Student: The target is a DUF4180 domain-containing protein from Bacillota: MNVKTIRNQNIAIVDKDEKITNAQDILDIMATSQYNSNCIGMILYKENLDESFFDLKTGLAGEILQKFSNYHFKLGIVGDFSHYTSKSLRDFIYECNMGNMVYFKEDLDSALSALVPETSKKHEN

The starting design is an 84-residue minibinder: SELIRSIGQNFMIQGRILYILYKNGEITKEELKEEIRNVYREQLKDLSPEDKELVYERFLEIKPDFPKEIQDDALEILEEEILN

The predicted pose of the binder on its target:
């Protein structure tokens, strides 16, 4: 795992060869990155995740993403999502990208920019 | 408590995914209700009666954030699982 610092915020970048199949794998990475480097978020590559993550009916996405919400830890997932034909997955990705916790982006720079925006004005207090 | 807050957030995230599946016709209304019940059952299974009451109170706080179409069903299912 590598750490990238952007505007004094530390982001863990998980190696592409790491396999993530359950929520405990995420908790282990999250704990290590917080302890060693005080990270506030992480980047995963699409290939880190079992394909069942992208089949919403399996429940794996819900289980994993719940951990990021519970610990206020941000997530960027980098990859090509254009081949997925499921409307539910596309709707979910769209909703996530409009939020402030999980982002699905095509490249690392776009994901990092979403996790640590240069200047952002919240539309509420 | 942290446990009760965590359970409330799990209800929100898993419920959102299930609702998207339902709205897009990938699961039926009955399948949606069954999966909501499964989420509640797992989160409640090891809780004391006192903690179950706190979960119920937390759910009432977050219920307005659920899609209006499923709010009453989700509440009814939670009440059934707490009594179980």

Where do they meet?

Tutor: The binder's first helix and the following loop lie against a mostly helical site, where the target offers hydrophobic L56, L65 and F92 among polar residues such as Q66, N70, S88 and D91. All structures and binding effects here are inferred by computation, not measured. Each trial mutates the best design so far, the template, and is compared with it.

Student: Trial 1 makes Q9→F and L21→M in the first helix. Q9 grazes target Q66 and S69, while L21 rests on target L56 and K57. What happens?

Tutor: Predicted affinity is about the same, so the template stays. M21 keeps both partners and F9 only brushes target N70, so the packing probably changes little.

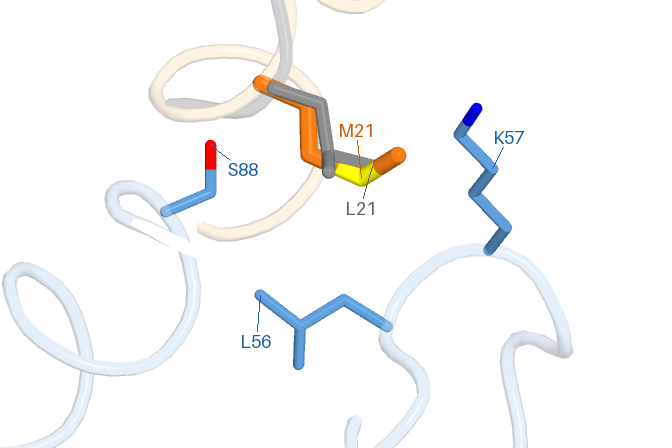
L21→M beside target L56, K57 and S88, with the old side chain gray, the new one orange and target residues blue. Each close-up shows one of several predicted models, with close polar atoms joined by dashes; the text goes by what most predictions agree on, which may be fewer bonds.

Student: Trial 2 has two loop mutations, E26→D and L47→V. E26 hydrogen-bonds to target S88 and, through backbone, K57. L47 has no lasting target contact.

Tutor: The pair is expected to help and enters the template. D26 keeps only the S88 bond. The shorter acid may suit that serine better, but the contacts don't explain the gain.

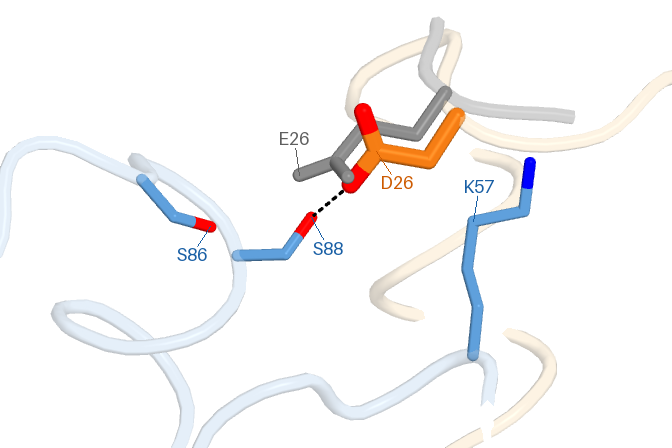
E26→D near target K57, S86 and S88.

Student: Trial 3 tries I20→Y and D26→H. I20 lies against target S88 and F92, and D26 bonds to that same serine.

Tutor: Predicted affinity decreases, and the binder sits differently. Y20 touches and hydrogen-bonds to target D28, while H26 has no stable partner. The ring may not fit the original site, or the lost serine bond may matter.

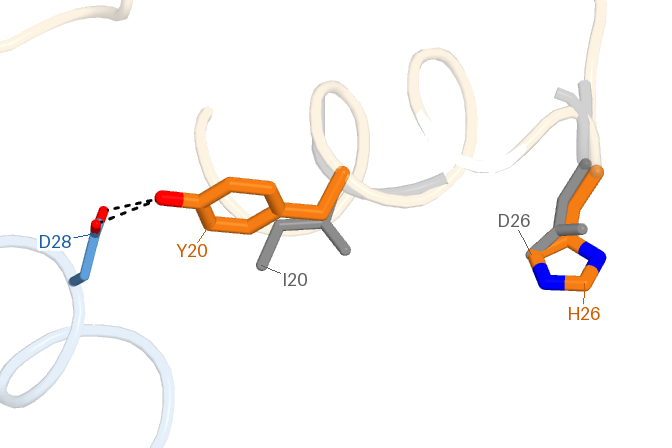
I20→Y and D26→H with target D28, the old binder overlaid on the new pose.

Student: What about trial 4, I17→F and N24→D? I17 touches target F92, while N24 leans on target K87 and hydrogen-bonds to S88 and D91.

Tutor: They are expected to hurt greatly. F17 reaches target L56, G62 and F92. D24 forms a salt bridge with target K87 but loses both hydrogen bonds and sits near negative D91. Repulsion could outweigh the added packing, though the ring may share the blame.

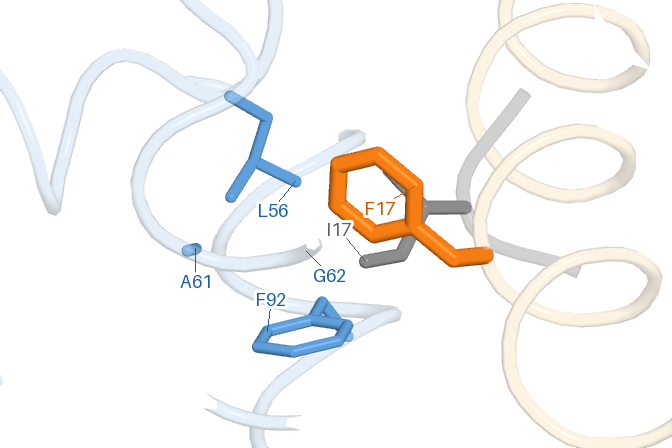
I17→F among target L56, A61, G62 and F92.

Student: Trial 5 brings S6→N and Q9→A, early in the first helix. S6 hydrogen-bonds to target N70, and Q9 skims target S69, N70 and H72.

Tutor: Predicted affinity increases, and both are carried forward. N6 rests against target N70 and A9 grazes S69. Binder I13 gains packing with target L65 and Q66, and binder Q14 with Q66. Small, helix-favoring alanine may help the helix settle, but neither mutation is tested alone.

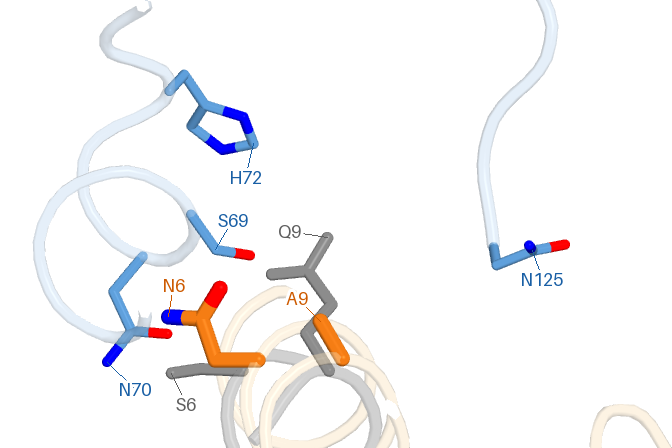
S6→N and Q9→A with target S69, N70, H72 and N125.

Student: Trial 6 pairs I13→T with D26→S. I13 sits on target L65 and Q66, and D26 still bonds to target S88.

Tutor: This is expected to hurt. T13 keeps its partners, but S26 only skirts target K57 and S88. The missing bond or threonine's smaller hydrophobic surface could be responsible.

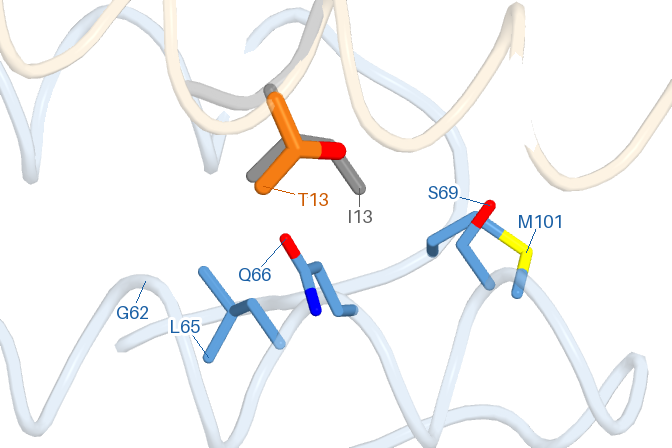
I13→T amid target G62, L65, Q66, S69 and M101.

Student: Trial 7 makes N24→L and D26→Q. Both old residues bond to target S88, and N24 also engages target K87 and D91.

Tutor: Predicted affinity decreases sharply. The binder shifts position, and neither new residue holds a target contact. Those polar links probably help locate this end of the helix.

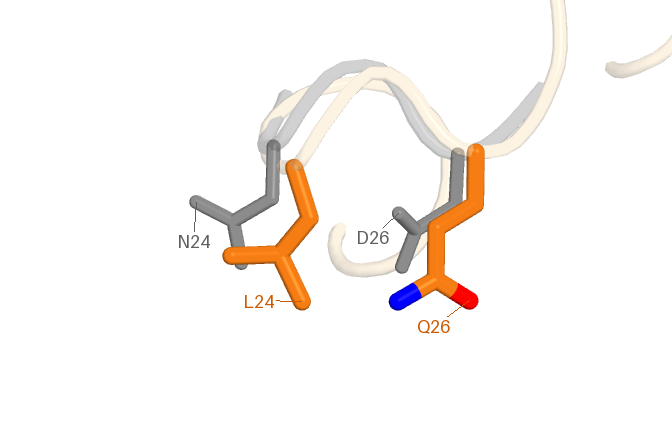
N24→L and D26→Q, the old binder overlaid on the new pose, with no target residue near enough to draw.

Student: And trial 8, N6→T and R58→I? N6 touches target N70, while R58, in the third helix, has no regular target partner.

Tutor: Predicted affinity holds level, and neither is kept. T6 still meets N70 and I58 stays out of the interface, which likely explains the tie.

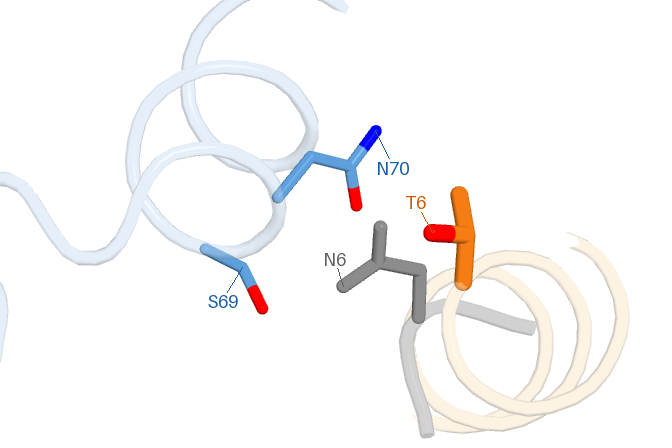
N6→T beside target S69 and N70.

Student: Trial 9 combines R5→H with R58→W. R5 just reaches target H72, and R58 is outside the interface.

Tutor: Little change is predicted, so the template stands. Neither new ring settles against the target, suggesting that little is lost or gained.

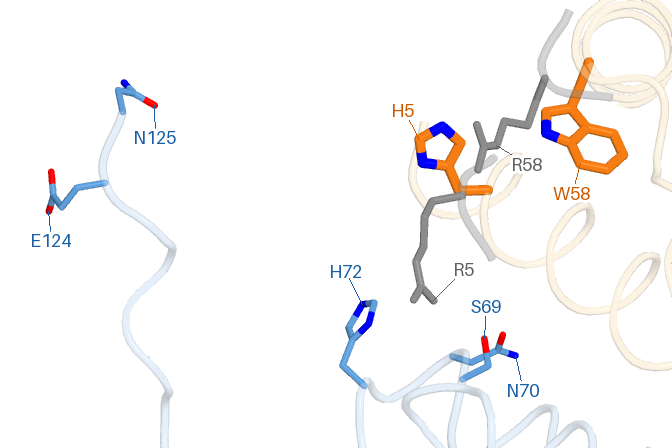
R5→H and R58→W with target S69, N70, H72, E124 and N125.

Student: Trial 10 introduces I13→K and N24→R. I13 covers target L65 and Q66, and N24 meets target K87, S88 and D91.

Tutor: These are expected to hurt badly. The binder cannot be placed reliably, so its contacts are unknown. Plausibly, lysine's charge suits the target leucine poorly, or arginine is too long for asparagine's niche.

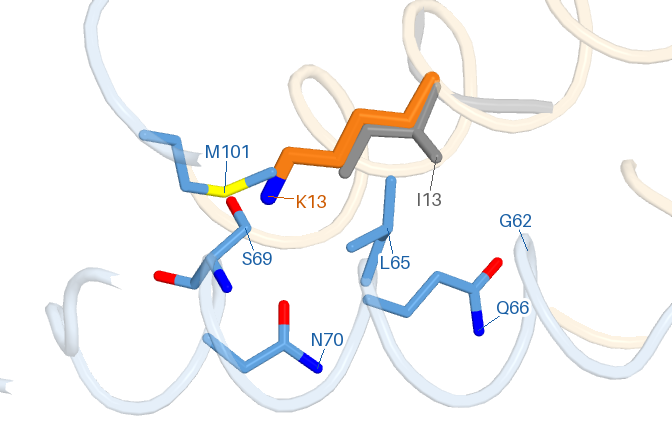
I13→K overlaid on the earlier pose, with target G62, L65, Q66, S69, N70 and M101.

Student: Trial 11 uses R5→E and I17→V. R5 brushes target H72, and I17 presses on target F92.

Tutor: Predicted affinity decreases steeply. E5 has no lasting target contact, yet V17 touches both L56 and F92 on the target. The contacts don't explain so large a loss; charge reversal or reduced bulk might contribute.

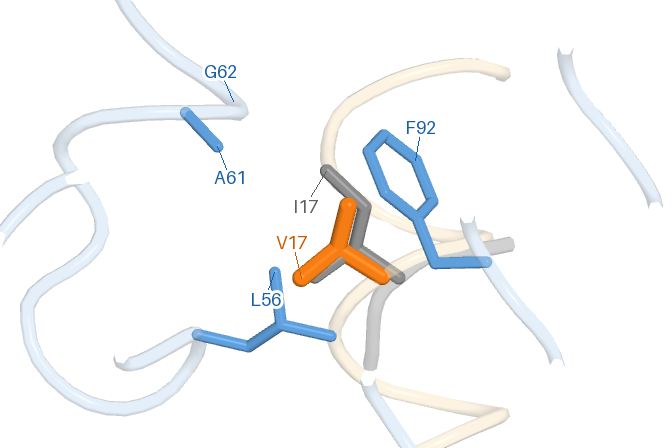
I17→V near target L56, A61, G62 and F92.

Student: Trial 12 exchanges amides, N10→Q and Q14→N. N10 touches target Q66, while Q14 lies on target G62 and Q66, hydrogen-bonding to the latter.

Tutor: The exchange is expected to hurt considerably. Q10 gains a bond to Q66, but N14 hardly reaches either partner, and binder I13 loses target L65. Position 14 may need a longer reach.

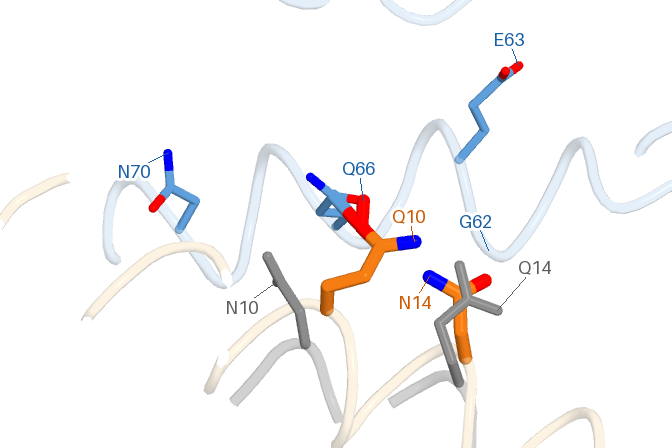
Q14→N and N10→Q with target G62, E63, Q66 and N70.

Student: Trial 13 makes Q14→W and Y19→F. Q14 has those contacts with target G62 and Q66, while Y19, on the same helix, has no persistent target contact.

Tutor: Predicted affinity increases, and this becomes the template. W14 spreads over target G59, G62 and E63 and still hydrogen-bonds to Q66. Glycines leave backbone exposed, which probably suits a broad, flat ring. F19 remains off the interface, though its contribution cannot be excluded.

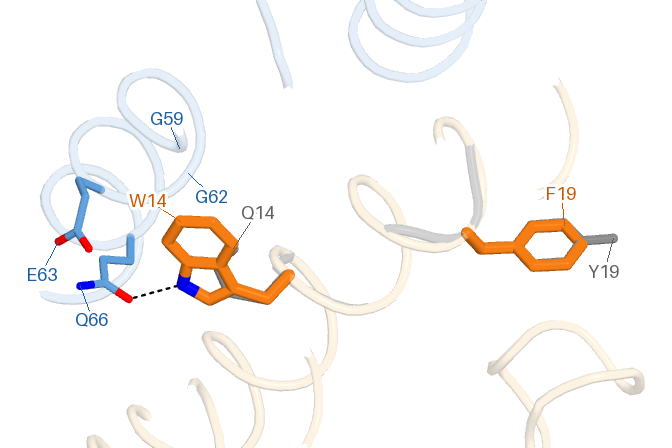
Q14→W and Y19→F with target G59, G62, E63 and Q66.

Student: How does trial 14 fare, with N6→T and A9→F? N6 rests on target N70, and A9 lightly touches target S69.

Tutor: It is expected to hurt. Both positions keep those contacts, but binder R5 loses its packing on target H72 and its bond to the S69 backbone. T6 and F9 each appear in earlier ties, so the cost may depend on their pairing or on this template.

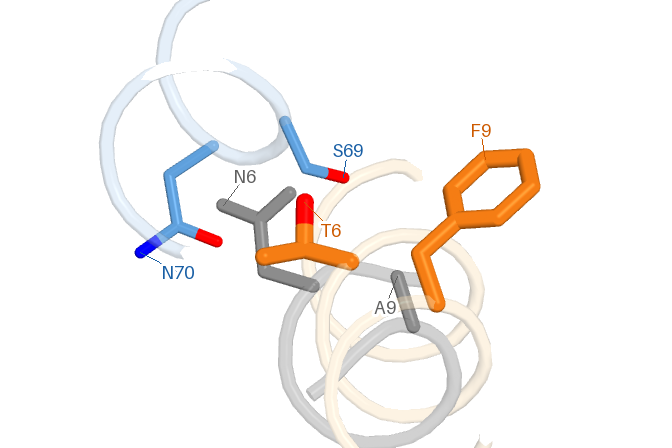
N6→T and A9→F beside target S69 and N70.

Student: Trial 15 tries E2→N and W14→Y. E2 hydrogen-bonds to target H72, while W14 covers target G59, G62 and E63 and bonds to Q66.

Tutor: Predicted affinity decreases greatly. Binder N2 loses contact, and Y14 keeps only G62 packing and a backbone hydrogen bond with Q66. Farther along, binder K23 loses its salt bridge to target D91, although binder N10 gains hydrogen bonds. The smaller ring may seat the helix less well, but losing E2 could also matter.

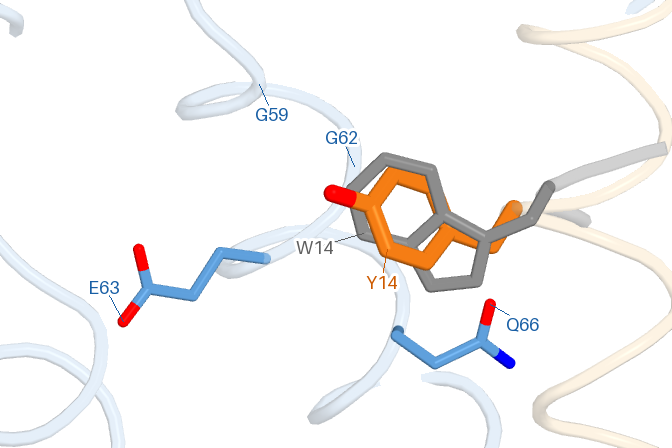
W14→Y against target G59, G62, E63 and Q66.

Student: Trial 16 has R16→W and L21→I. R16 skims target E95, and L21 contacts target L56 and K57.

Tutor: Predicted affinity is essentially unchanged, as is the template. Both replacements keep the same contacts, though a few go elsewhere, including binder R5's bond to the target S69 backbone. Position 21 seems to accept similarly sized hydrophobic residues.

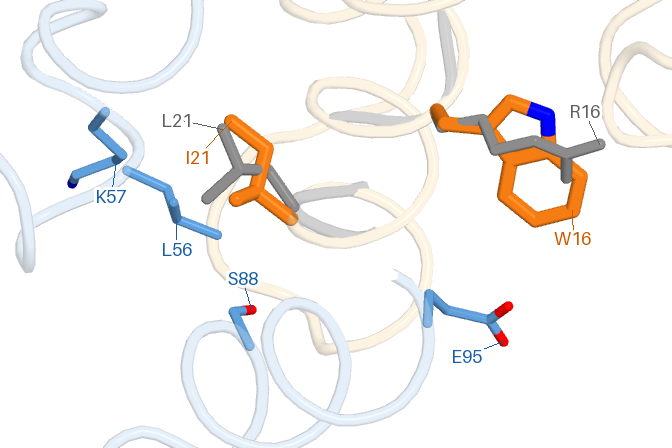
L21→I and R16→W with target L56, K57, S88 and E95.

Student: Trial 17 makes W14→T and I17→S. W14 lies across the target's glycine patch, and I17 against target F92.

Tutor: Together they are expected to hurt severely. T14 scarcely reaches target Q66, S17 only grazes F92, and binder I13 loses target L65. Small polar side chains probably leave this surface poorly covered.

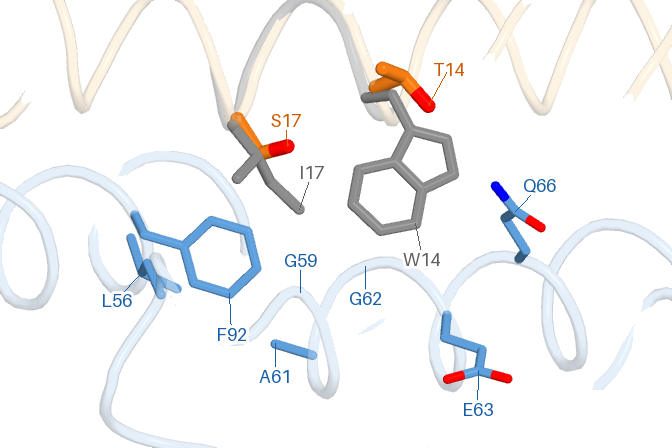
W14→T and I17→S with target L56, G59, A61, G62, E63, Q66 and F92.

Student: Trial 18 combines N6→Q with W14→Y. N6 touches target N70, and W14 spans target G59, G62, E63 and Q66.

Tutor: Predicted affinity decreases by a wide margin. Q6 still meets N70. Y14 lies on target G62 and Q66 and bonds to the E63 backbone, but misses G59. Both Y14 variants lose that contact, suggesting that tryptophan's breadth matters, though each carries a second mutation.

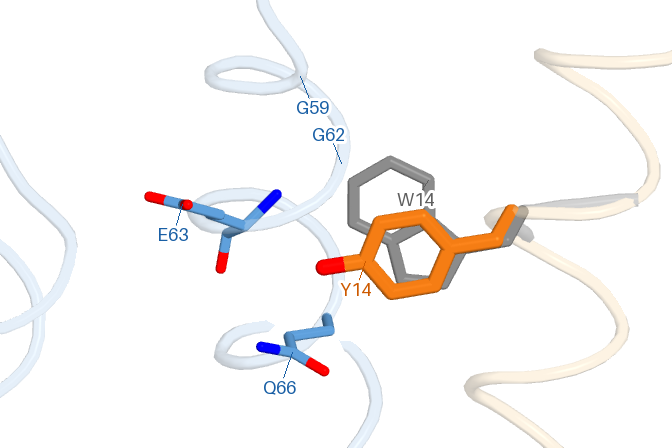
W14→Y beside target G59, G62, E63 and Q66.

Student: Which design comes out best overall?

Tutor: The template from trial 13, carrying S6→N, Q9→A, Q14→W, Y19→F, E26→D and L47→V. Its predicted affinity is far above the starting design's, and its interface is modelled confidently: SELIRNIGANFMIWGRILFILYKNGDITKEELKEEIRNVYREQLKDVSPEDKELVYERFLEIKPDFPKEIQDDALEILEEEILN

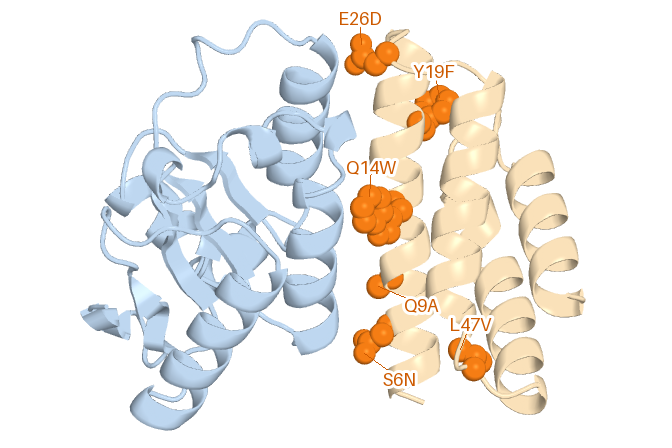
The final complex, target pale blue and binder pale orange, with side chains that differ from the start as orange spheres.

Student: So what does this target want from a binder?

Tutor: The predictions favor a helix with a hydrophobic middle and polar ends, though paired mutations leave individual roles uncertain. Centrally, they favor broad W14 over the target's glycines, I13 on target L65, I17 and I20 on target F92, and a medium hydrophobic residue at 21 beside target L56.

At one end, short polar N24 and D26 bond to target S88, while N24 and positive K23 engage target D91. At the other, binder E2, R5 and N6 meet target H72, S69 and N70, with small A9 alongside.

The predictions disfavor designs that shrink 14 or 17, put polar residues at 13, add rings at 17 or 20, or give up the hydrogen bonds at 24 and 26.